Antibody design against Omega-protein

Our target is Omega-protein from Gammaproteobacteria, possibly just one domain of it. The site is mostly loop, with a patch of helix alongside. Every structure and binding outcome here is a computational prediction, and none comes from an experiment.

The target sequence: MDPVQMPELICETVEDHYVLRDGASGMFLAASKFPRNRETRAPYIEELLPHKSEIDPKYNFLMEAPLEDDAGNKTLVRFSRKTKEQYVQTEIDKKATGWKAYHEGGKWVVTKPEKKKAVKKKSPVKKKAKKKVAKKAARKTSVP

The starting antibody Fv: VH: QVQLVQSGAEVKKPGSSVKVSCKASGYTFLSNYSHWVRQAPGQGLEWMGWIDHFNGNTQYNEKFKGRVTITADKSTSTAYMELSSLRSEDTAVYYCARYDNERKYWGQGTTVTVSS VL: DIQMTQSPSSLSASVGDRVTITCKASQNIDFWLAWYQQKPGKAPKSLISSDNTLVSGVPSRFSGSGSGTDFTLTISSLQPEDFATYFCQQNINRPYTFGQGTKVEIK

The two are predicted to dock like this:
Amino acid sequence: MDPVQMPELICETVEDHYVLRDGASGMFLAASKFPRNRETRAPYIEELLPHKSEIDPKYNFLMEAPLEDDAGNKTLVRFSRKTKEQYVQTEIDKKATGWKAYHEGGKWVVTKPEKKKAVKKKSPVKKKAKKKVAKKAARKTSVP
Amino acid sequence: QVQLVQSGAEVKKPGSSVKVSCKASGYTFLSNYSHWVRQAPGQGLEWMGWIDHFNGNTQYNEKFKGRVTITADKSTSTAYMELSSLRSEDTAVYYCARYDNERKYWGQGTTVTVSS
Amino acid sequence: DIQMTQSPSSLSASVGDRVTITCKASQNIDFWLAWYQQKPGKAPKSLISSDNTLVSGVPSRFSGSGSGTDFTLTISSLQPEDFATYFCQQNINRPYTFGQGTKVEIK
């Protein structure tokens, strides 16, 4: 994938902008002046949408992911080293909330953290997430 | 044309607060970040902080810790800077600025006078 | 915080003169430094962006040089519109501190 300039996205420390690139673990943001600025991060799904026409179509499934969790936190792209697949999750202060989504059978399937003592009889998402995670390794085999 | 338009001049008493607005217009790709910078009469420029319009995250110069609050309204492309517990040394021109990956665009400035 | 020290604080020059202004950082900032011009009663205007890059539309008589801790803004042939105050700013780390400014006055 050709690098995608994202001048609206400024790095956390250095006043430099991000460029979207891809690698073995999928898409990531790197500082435009890398390696002089070595800042990198995962992109939020919402950040990809304005640049869809510049992004390799093999990543279109990520742009169909939910943009927010139930609390309004923004979703971002992550990679599972265990399953070798990309997924999305939400984070607060760079810590996972427990809300995740996986692309399974052409659709996004959400899992949520189980509530503690007030657990209702329904946590079907937890079973789906466990069941579906093992299926995905398409990063290396989805060559267009 | 990129324009940053700030709210008008203010005269304030010590101990009060001021809230300055900065609205962006005429842009295609400005950064999500609004900077706030102030300049006391006859003095240099001082970076106060910034806000990321995308997620509301802020960073402040520790000099203003506890007194400055920067907020944004993404729907109107407007940033706000509120400075509380005003002192005479807070008398300054307050600027907003936004980066377009080459230059900073600056608002016209808002003069805040704190009379003691 | 990274301190930025400009020299001189002011200078007097004639139209056509070569003017140099220095900016020194208290620690290595690589090439993450910008230069601004400010005229009385107006907001600053970008002249030089990081890595000594001339901003589009700025006259070629302006140039930046240096890296690490020592930086120079040069005006090769001073023009009447160049009488202003000039600031450097580091943008490697927050707070993004400015130099105290250099006032260029008519002689």
């Amino acid at each position: 994938m050709d690098p995608v300039q994202m001048p609206e996205l400024i790095c956390e420390t250095v006043e430099d902008h991000y460029v979207l690139r891809d690698g073995a673990s999928g898409m990531f943001l790197a500082a435009s002046k890398f390696p002089r600025n070595r800042e990198t991060r995962a992109p939020y799904i919402e950040e990809l949408l304005p640049h869809k026409s510049e992004i390799d179509p093999k990543y279109n499934f990520l742009m169909e992911a939910p943009l927010e969790d139930d609390a309004g936190n923004k979703t971002l792209v992550r990679f599972s080293r265990k399953t070798k697949e990309q997924y999305v999750q939400t984070e607060i202060d760079k810590k996972a909330t427990g809300w995740k989504a996986y692309h399974e059978g052409g659709k996004w399937v959400v899992t949520k953290p189980e509530k503690k003592k007030a657990v209702k009889k329904k946590s079907p998402v937890k079973k789906k997430a466990k069941k579906k995670v093992a299926k995905k390794a398409a990063r290396k085999t989805s060559v267009p | 044309q990129v324009q940053l338009v700030q709210s008008g001049a203010e005269v304030k008493k010590p101990g009060s607060s001021v809230k300055v607005s900065c609205k962006a217009s005429g842009y295609t790709f400005l950064s999500n970040y609004s900077h706030w910078v102030r300049q006391a009469p006859g003095q240099g420029l001082e970076w106060m902080g910034w806000i990321d319009h995308f997620n509301g995250n802020t960073q402040y110069n520790e000099k203003f810790k506890g007194r400055v609050t920067i907020t944004a309204d993404k729907s109107t492309s407007t940033a706000y800077m509120e400075l509380s517990s005003l002192r005479s040394e807070d008398t300054a021109v307050y600027y907003c600025a936004r980066y377009d990956n080459e230059r900073k665009y600056w608002g016209q400035g808002t003069t805040v006078t704190v009379s003691s | 915080d990274i301190q930025m020290t400009q020299s001189p604080s002011s200078l007097s020059a004639s139209v056509g003169d070569r003017v140099t202004i220095t900016c020194k950082a208290s620690q290595n900032i690589d090439f993450w430094l910008a230069w601004y011009q400010q005229k009385p009663g107006k907001a600053p205007k970008s002249l030089i962006s990081s890595d000594n890059t001339l901003v589009s539309g700025v006259p070629s008589r302006f140039s930046g040089s240096g890296s690490g801790t020592d930086f120079t803004l040069t005006i090769s042939s001073l023009q009447p519109e160049d009488f202003a105050t000039y600031f450097c700013q580091q943008n490697i780390n927050r707070p993004y501190t400015f130099g105290q400014g250099t006032k260029v006055e008519i002689k």

Numbering runs sequentially along each chain and follows no antibody scheme. Antibody residues carry VH or VL, and all others belong to the target. Each mutant is built on the best design so far, the current lead, and compared with it.

1. We begin with two VH swaps, F to L at position 54 in CDR-H2 and Y to G at position 99 in CDR-H3. The pair is predicted to be very harmful. The original rings rest against helical E46 and E47 and against loop residue E15, respectively, but the mutant cannot be placed reliably on the target. Lost packing is a plausible cause, though we cannot apportion the blame.

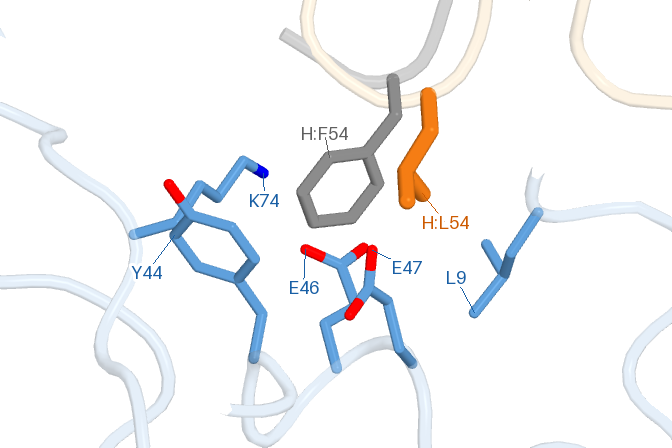
VH F to L at position 54, laid onto the earlier pose near target Y44, E46 and E47, with the old side chain gray, the new orange and the target blue. Only one of the repeated predictions is pictured each time, with dashes for its possible hydrogen bonds; the description keeps to bonds found in a majority of the models.

2. In VL, N to Q at position 93 in CDR-L3 is predicted to be harmless. Both amides only graze T13, so the extra length seems to matter little. Elsewhere, VH K74 comes near the target's like-charged K74. The current lead stays.

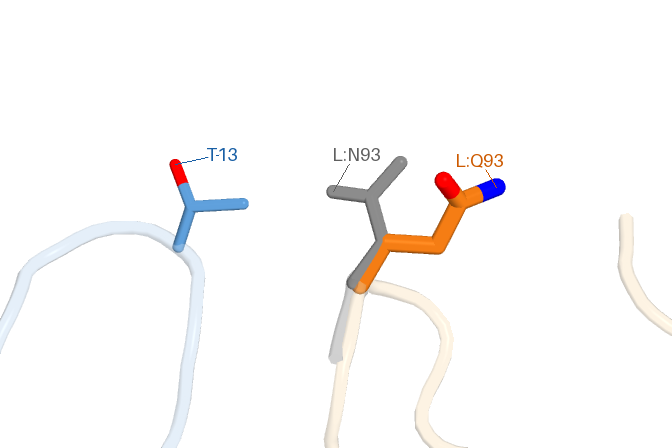
VL N to Q at position 93, beside target T13.

3. Next door in VL comes R to K at position 94. The prediction is that it is helpful, and the mutant becomes the current lead. Both side chains are positive and both hydrogen bond to the backbone of E12, so the contacts do not explain the gain.

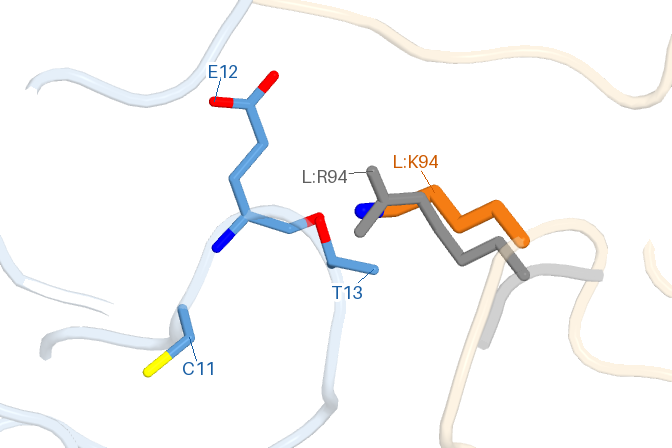
VL R to K at position 94, with target C11, E12 and T13.

4. In CDR-H1, VH takes N to Q at position 32 and Y to P at position 33. Together they are predicted to be harmful. VH N32 pairs backbone to backbone with E8, whereas glutamine bonds to the backbone of P7. Proline still touches I10 but lacks tyrosine's hydrogen bond to its backbone, and VH S31 loses I10. The fit between the loops may suffer, from either swap or both.

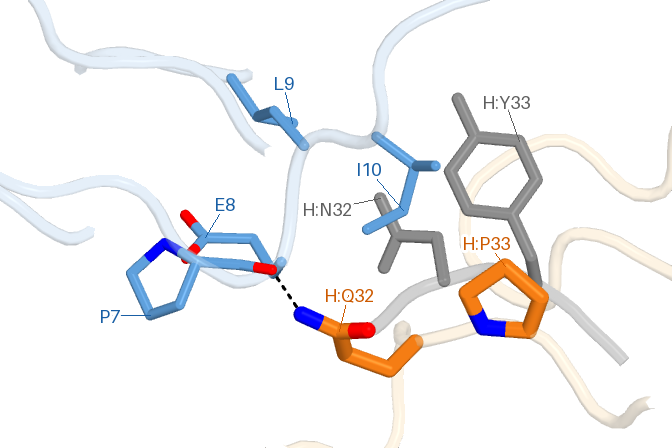
VH N to Q at position 32 and Y to P at position 33, along target P7 to I10.

5. For VL F to D at position 31, in CDR-L1, the predicted effect is harmful. The ring lying against R36 gives way to a salt bridge with it, but VL D30 loses its own bridge, while VL W32 gains contact with R36. The mutant apparently just relocates a charge pair and gives up an aromatic surface suited to arginine.

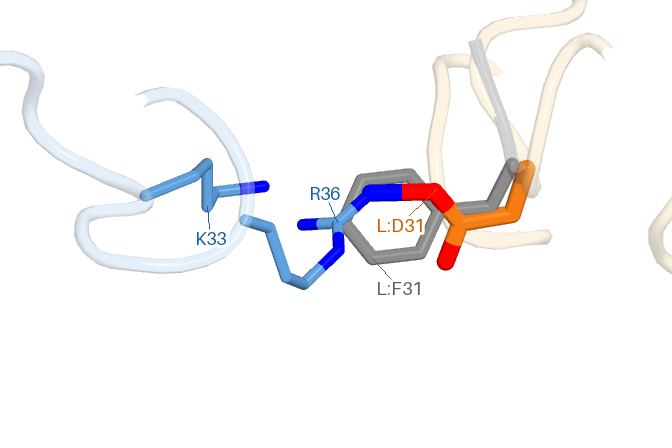
VL F to D at position 31, near target K33 and R36.

6. Staying in that VL loop, we combine D to E at position 30 with F to V at position 31. This is predicted to be very harmful. Glutamate hardly reaches R36, losing the salt bridge, though valine still touches it. VL W32 and VL D51 pick up R36, but VH contacts with P7, I10 and E15 disappear, suggesting that the disturbance spreads across the interface.

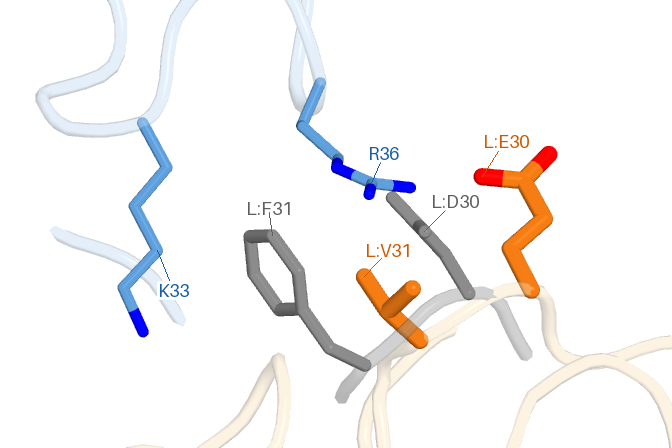
VL D to E at position 30 and F to V at position 31, near target K33 and R36.

7. On its own, VH F to I at position 54 is predicted to be harmless. Phenylalanine covers Y44, E46 and E47, while isoleucine meets Y44 and K74 in a shifted pose. New packing on E8 and E12 may offset lost hydrogen bonds to E8, I10 and E15. We keep the current lead.

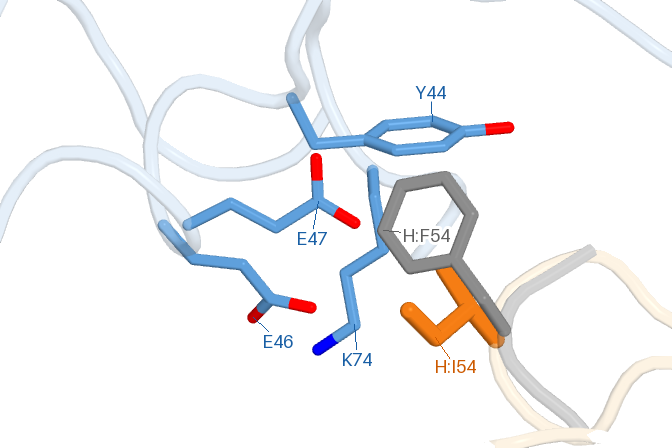
VH F to I at position 54, with the old binder laid onto the new pose, near target Y44, E46, E47 and K74.

8. Now take VL D to E at position 30 alone. It is predicted to be harmful, though less so than the earlier pair. The salt bridge to R36 again fades, and VL N93 loses T13, while VH N101 gains a hydrogen bond to H17. Since the charge is unchanged, the shorter acid probably has the better geometry.

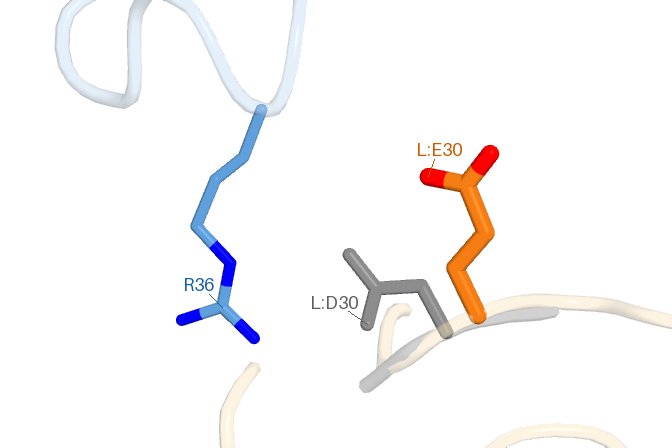
VL D to E at position 30, beside target R36.

9. Back in CDR-H1, VH receives F to L at position 29 and Y to D at position 33. The combination is predicted to be helpful and becomes the current lead. Leucine settles against E8, where phenylalanine only brushed P7. Aspartate still touches I10 but drops the backbone hydrogen bond, so that bond looks dispensable. Elsewhere, VH N101 bonds to H17, VL W32 gains R36 and VH W50 loses I10. Neither swap can claim the credit alone.

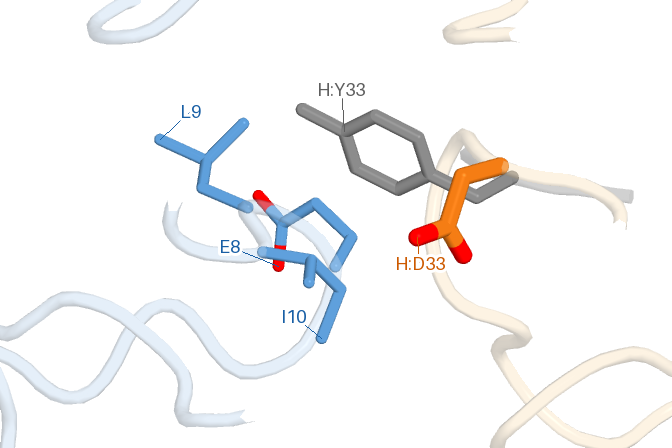
VH Y to D at position 33, with target E8, L9 and I10.

10. This mutant pairs VH F to W at position 54 with VL W to H at position 32, in CDR-L1. Its predicted effect is harmful. The pose changes, and the larger VH ring leaves the helical patch for E8. Histidine keeps V14 and N37 and bonds to the backbone of R36, but gives up D16 and K33. Its smaller ring may cover too little, although the two swaps cannot be separated.

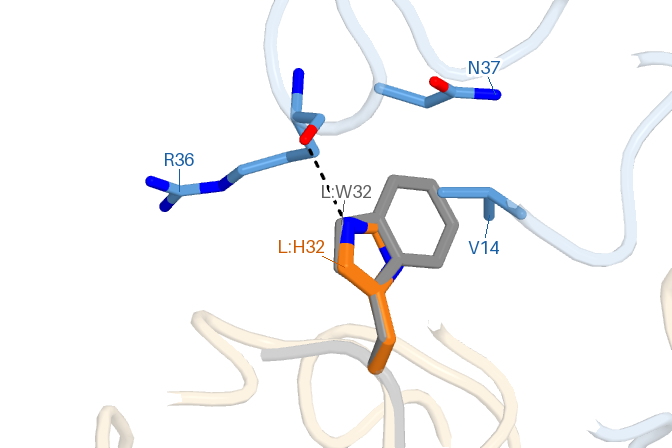
VL W to H at position 32, with the old binder laid onto the new pose, near target V14, R36 and N37.

11. With VH F to Y at position 54 and VL Y to D at position 96, in CDR-L3, the predicted result is very harmful. No dependable pose emerges. In the current lead, VH F54 covers the helical patch, and VL Y96 bonds to the backbone of T13 and lies against E15. An acid beside E15 could be repelled, but the added VH hydroxyl may also contribute.

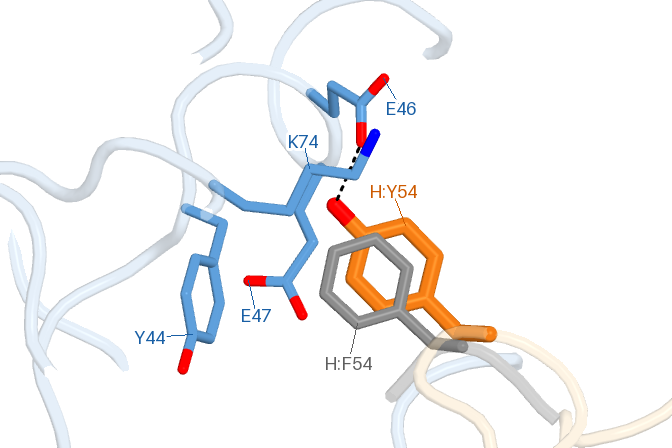
VH F to Y at position 54, with target Y44, E46, E47 and K74.

12. In CDR-L3, VL N to V at position 91 is predicted to be harmless. Valine gives up a hydrogen bond to E15 but keeps the packing and the backbone pairing, which may be what counts here. VH H35 and VH N101 also lose bonds to E15 and H17, respectively. The current lead stands.

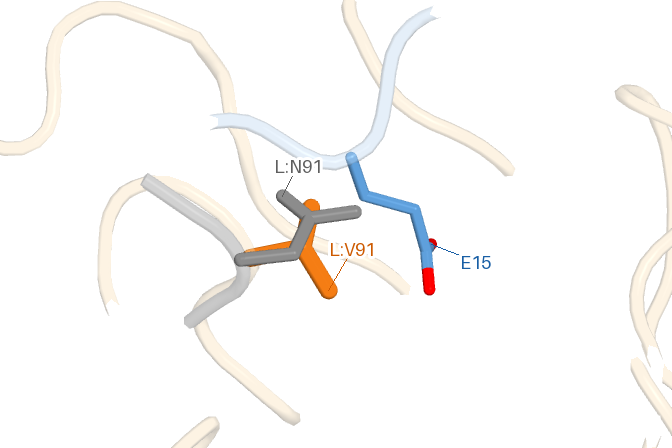
VL N to V at position 91, beside target E15.

13. The prediction for VH L to K at position 29 is that it is harmless. Leucine touches E8, while lysine finds no lasting partner despite its opposite charge. That packing seems to add little, and we retain leucine.

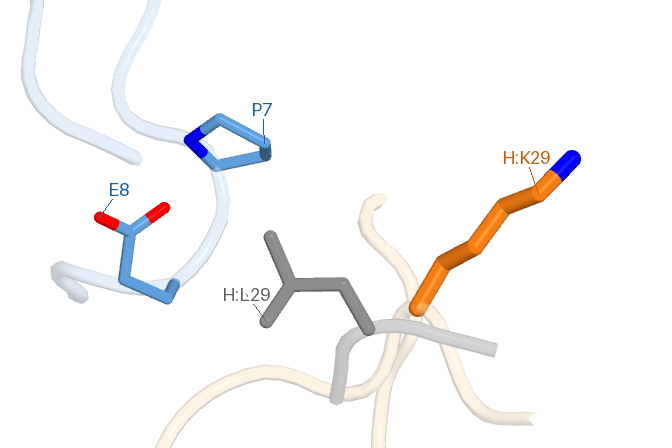
VH L to K at position 29, near target P7 and E8.

14. In CDR-H3, VH N to P at position 101 is predicted to be helpful, giving a new current lead. Proline keeps the packing on P7 and H17 without asparagine's hydrogen bond. VH Y99 now bonds to H17 and lies against it and D16, while VH F54 loses K74. Proline may stiffen the loop in a shape that presents the tyrosine well.

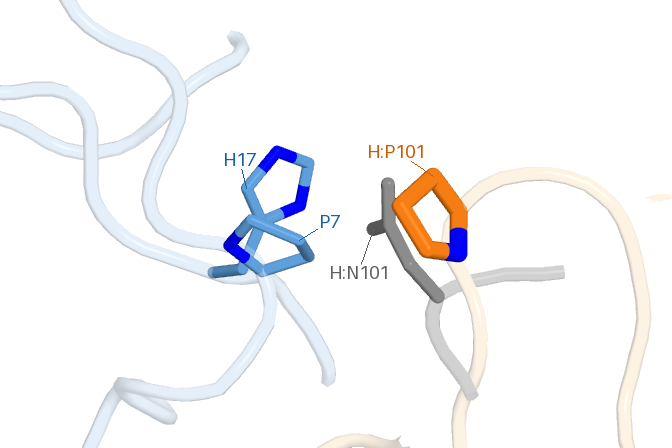
VH N to P at position 101, with target P7 and H17.

15. Here VH L to F at position 29 joins VL N to V at position 91. The two are predicted to be harmless. Leucine has no stable contact in this current lead, whereas phenylalanine reaches E8, P50 and H51. Valine again keeps the backbone pairing with E15, while it and VH H35 each lose a hydrogen bond there. The added packing brings no net gain, and neither swap is kept.

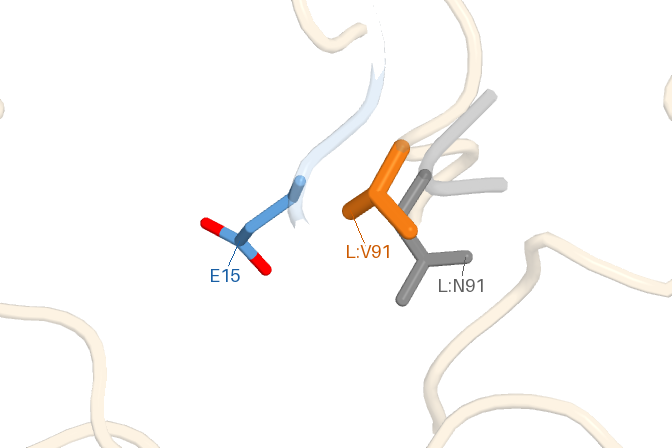
VL N to V at position 91, next to target E15.

The best design overall is mutant 14, carrying VH L29, D33 and P101 and VL K94. It has a confidently modelled interface and is predicted to bind far better than the start.

Its sequence: VH: QVQLVQSGAEVKKPGSSVKVSCKASGYTLLSNDSHWVRQAPGQGLEWMGWIDHFNGNTQYNEKFKGRVTITADKSTSTAYMELSSLRSEDTAVYYCARYDPERKYWGQGTTVTVSS VL: DIQMTQSPSSLSASVGDRVTITCKASQNIDFWLAWYQQKPGKAPKSLISSDNTLVSGVPSRFSGSGSGTDFTLTISSLQPEDFATYFCQQNINKPYTFGQGTKVEIK

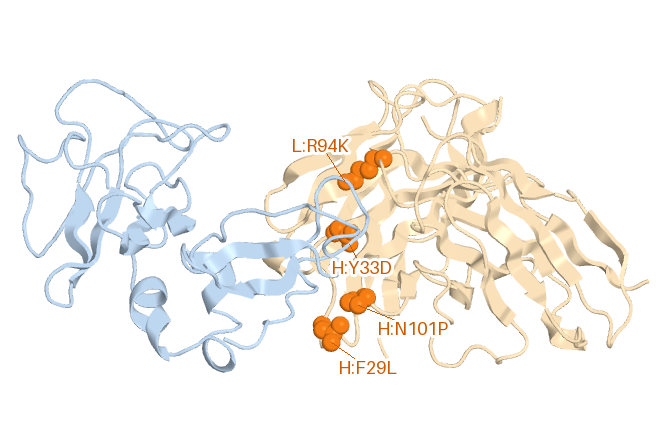
The final complex, with the target pale blue, the binder pale orange and side chains that differ from the start as orange spheres.

So what does this target want? The predictions favor a binder that follows the loop from P7 to H17, with backbone hydrogen bonds from VH N32, VL N91, VL K94 and VL Y96. At its center, E15 meets a positive charge in VH K104, a hydrogen bond from VH H35, and the rings of VH Y99 and VL Y96. Proline is favored at VH 101 and lysine at VL 94. Around R36, the preference is for a short acid at VL 30 beside aromatics at VL 31 and 32.

VH 54 suits a hydrophobic side chain, phenylalanine or, with a shifted pose, isoleucine. VH 29, VL 91 and VL 93 tolerate the alternatives tried. Aspartate at VH 33 is favored only as part of a pair, and it sits near the like-charged E15.

The predictions argue against lengthening the acid at VL 30 or putting an acid at VL 31. They also counsel caution over proline at VH 33 and over losing the large rings at VH 99, VL 32 and VL 96, although those swaps are seen only in pairs.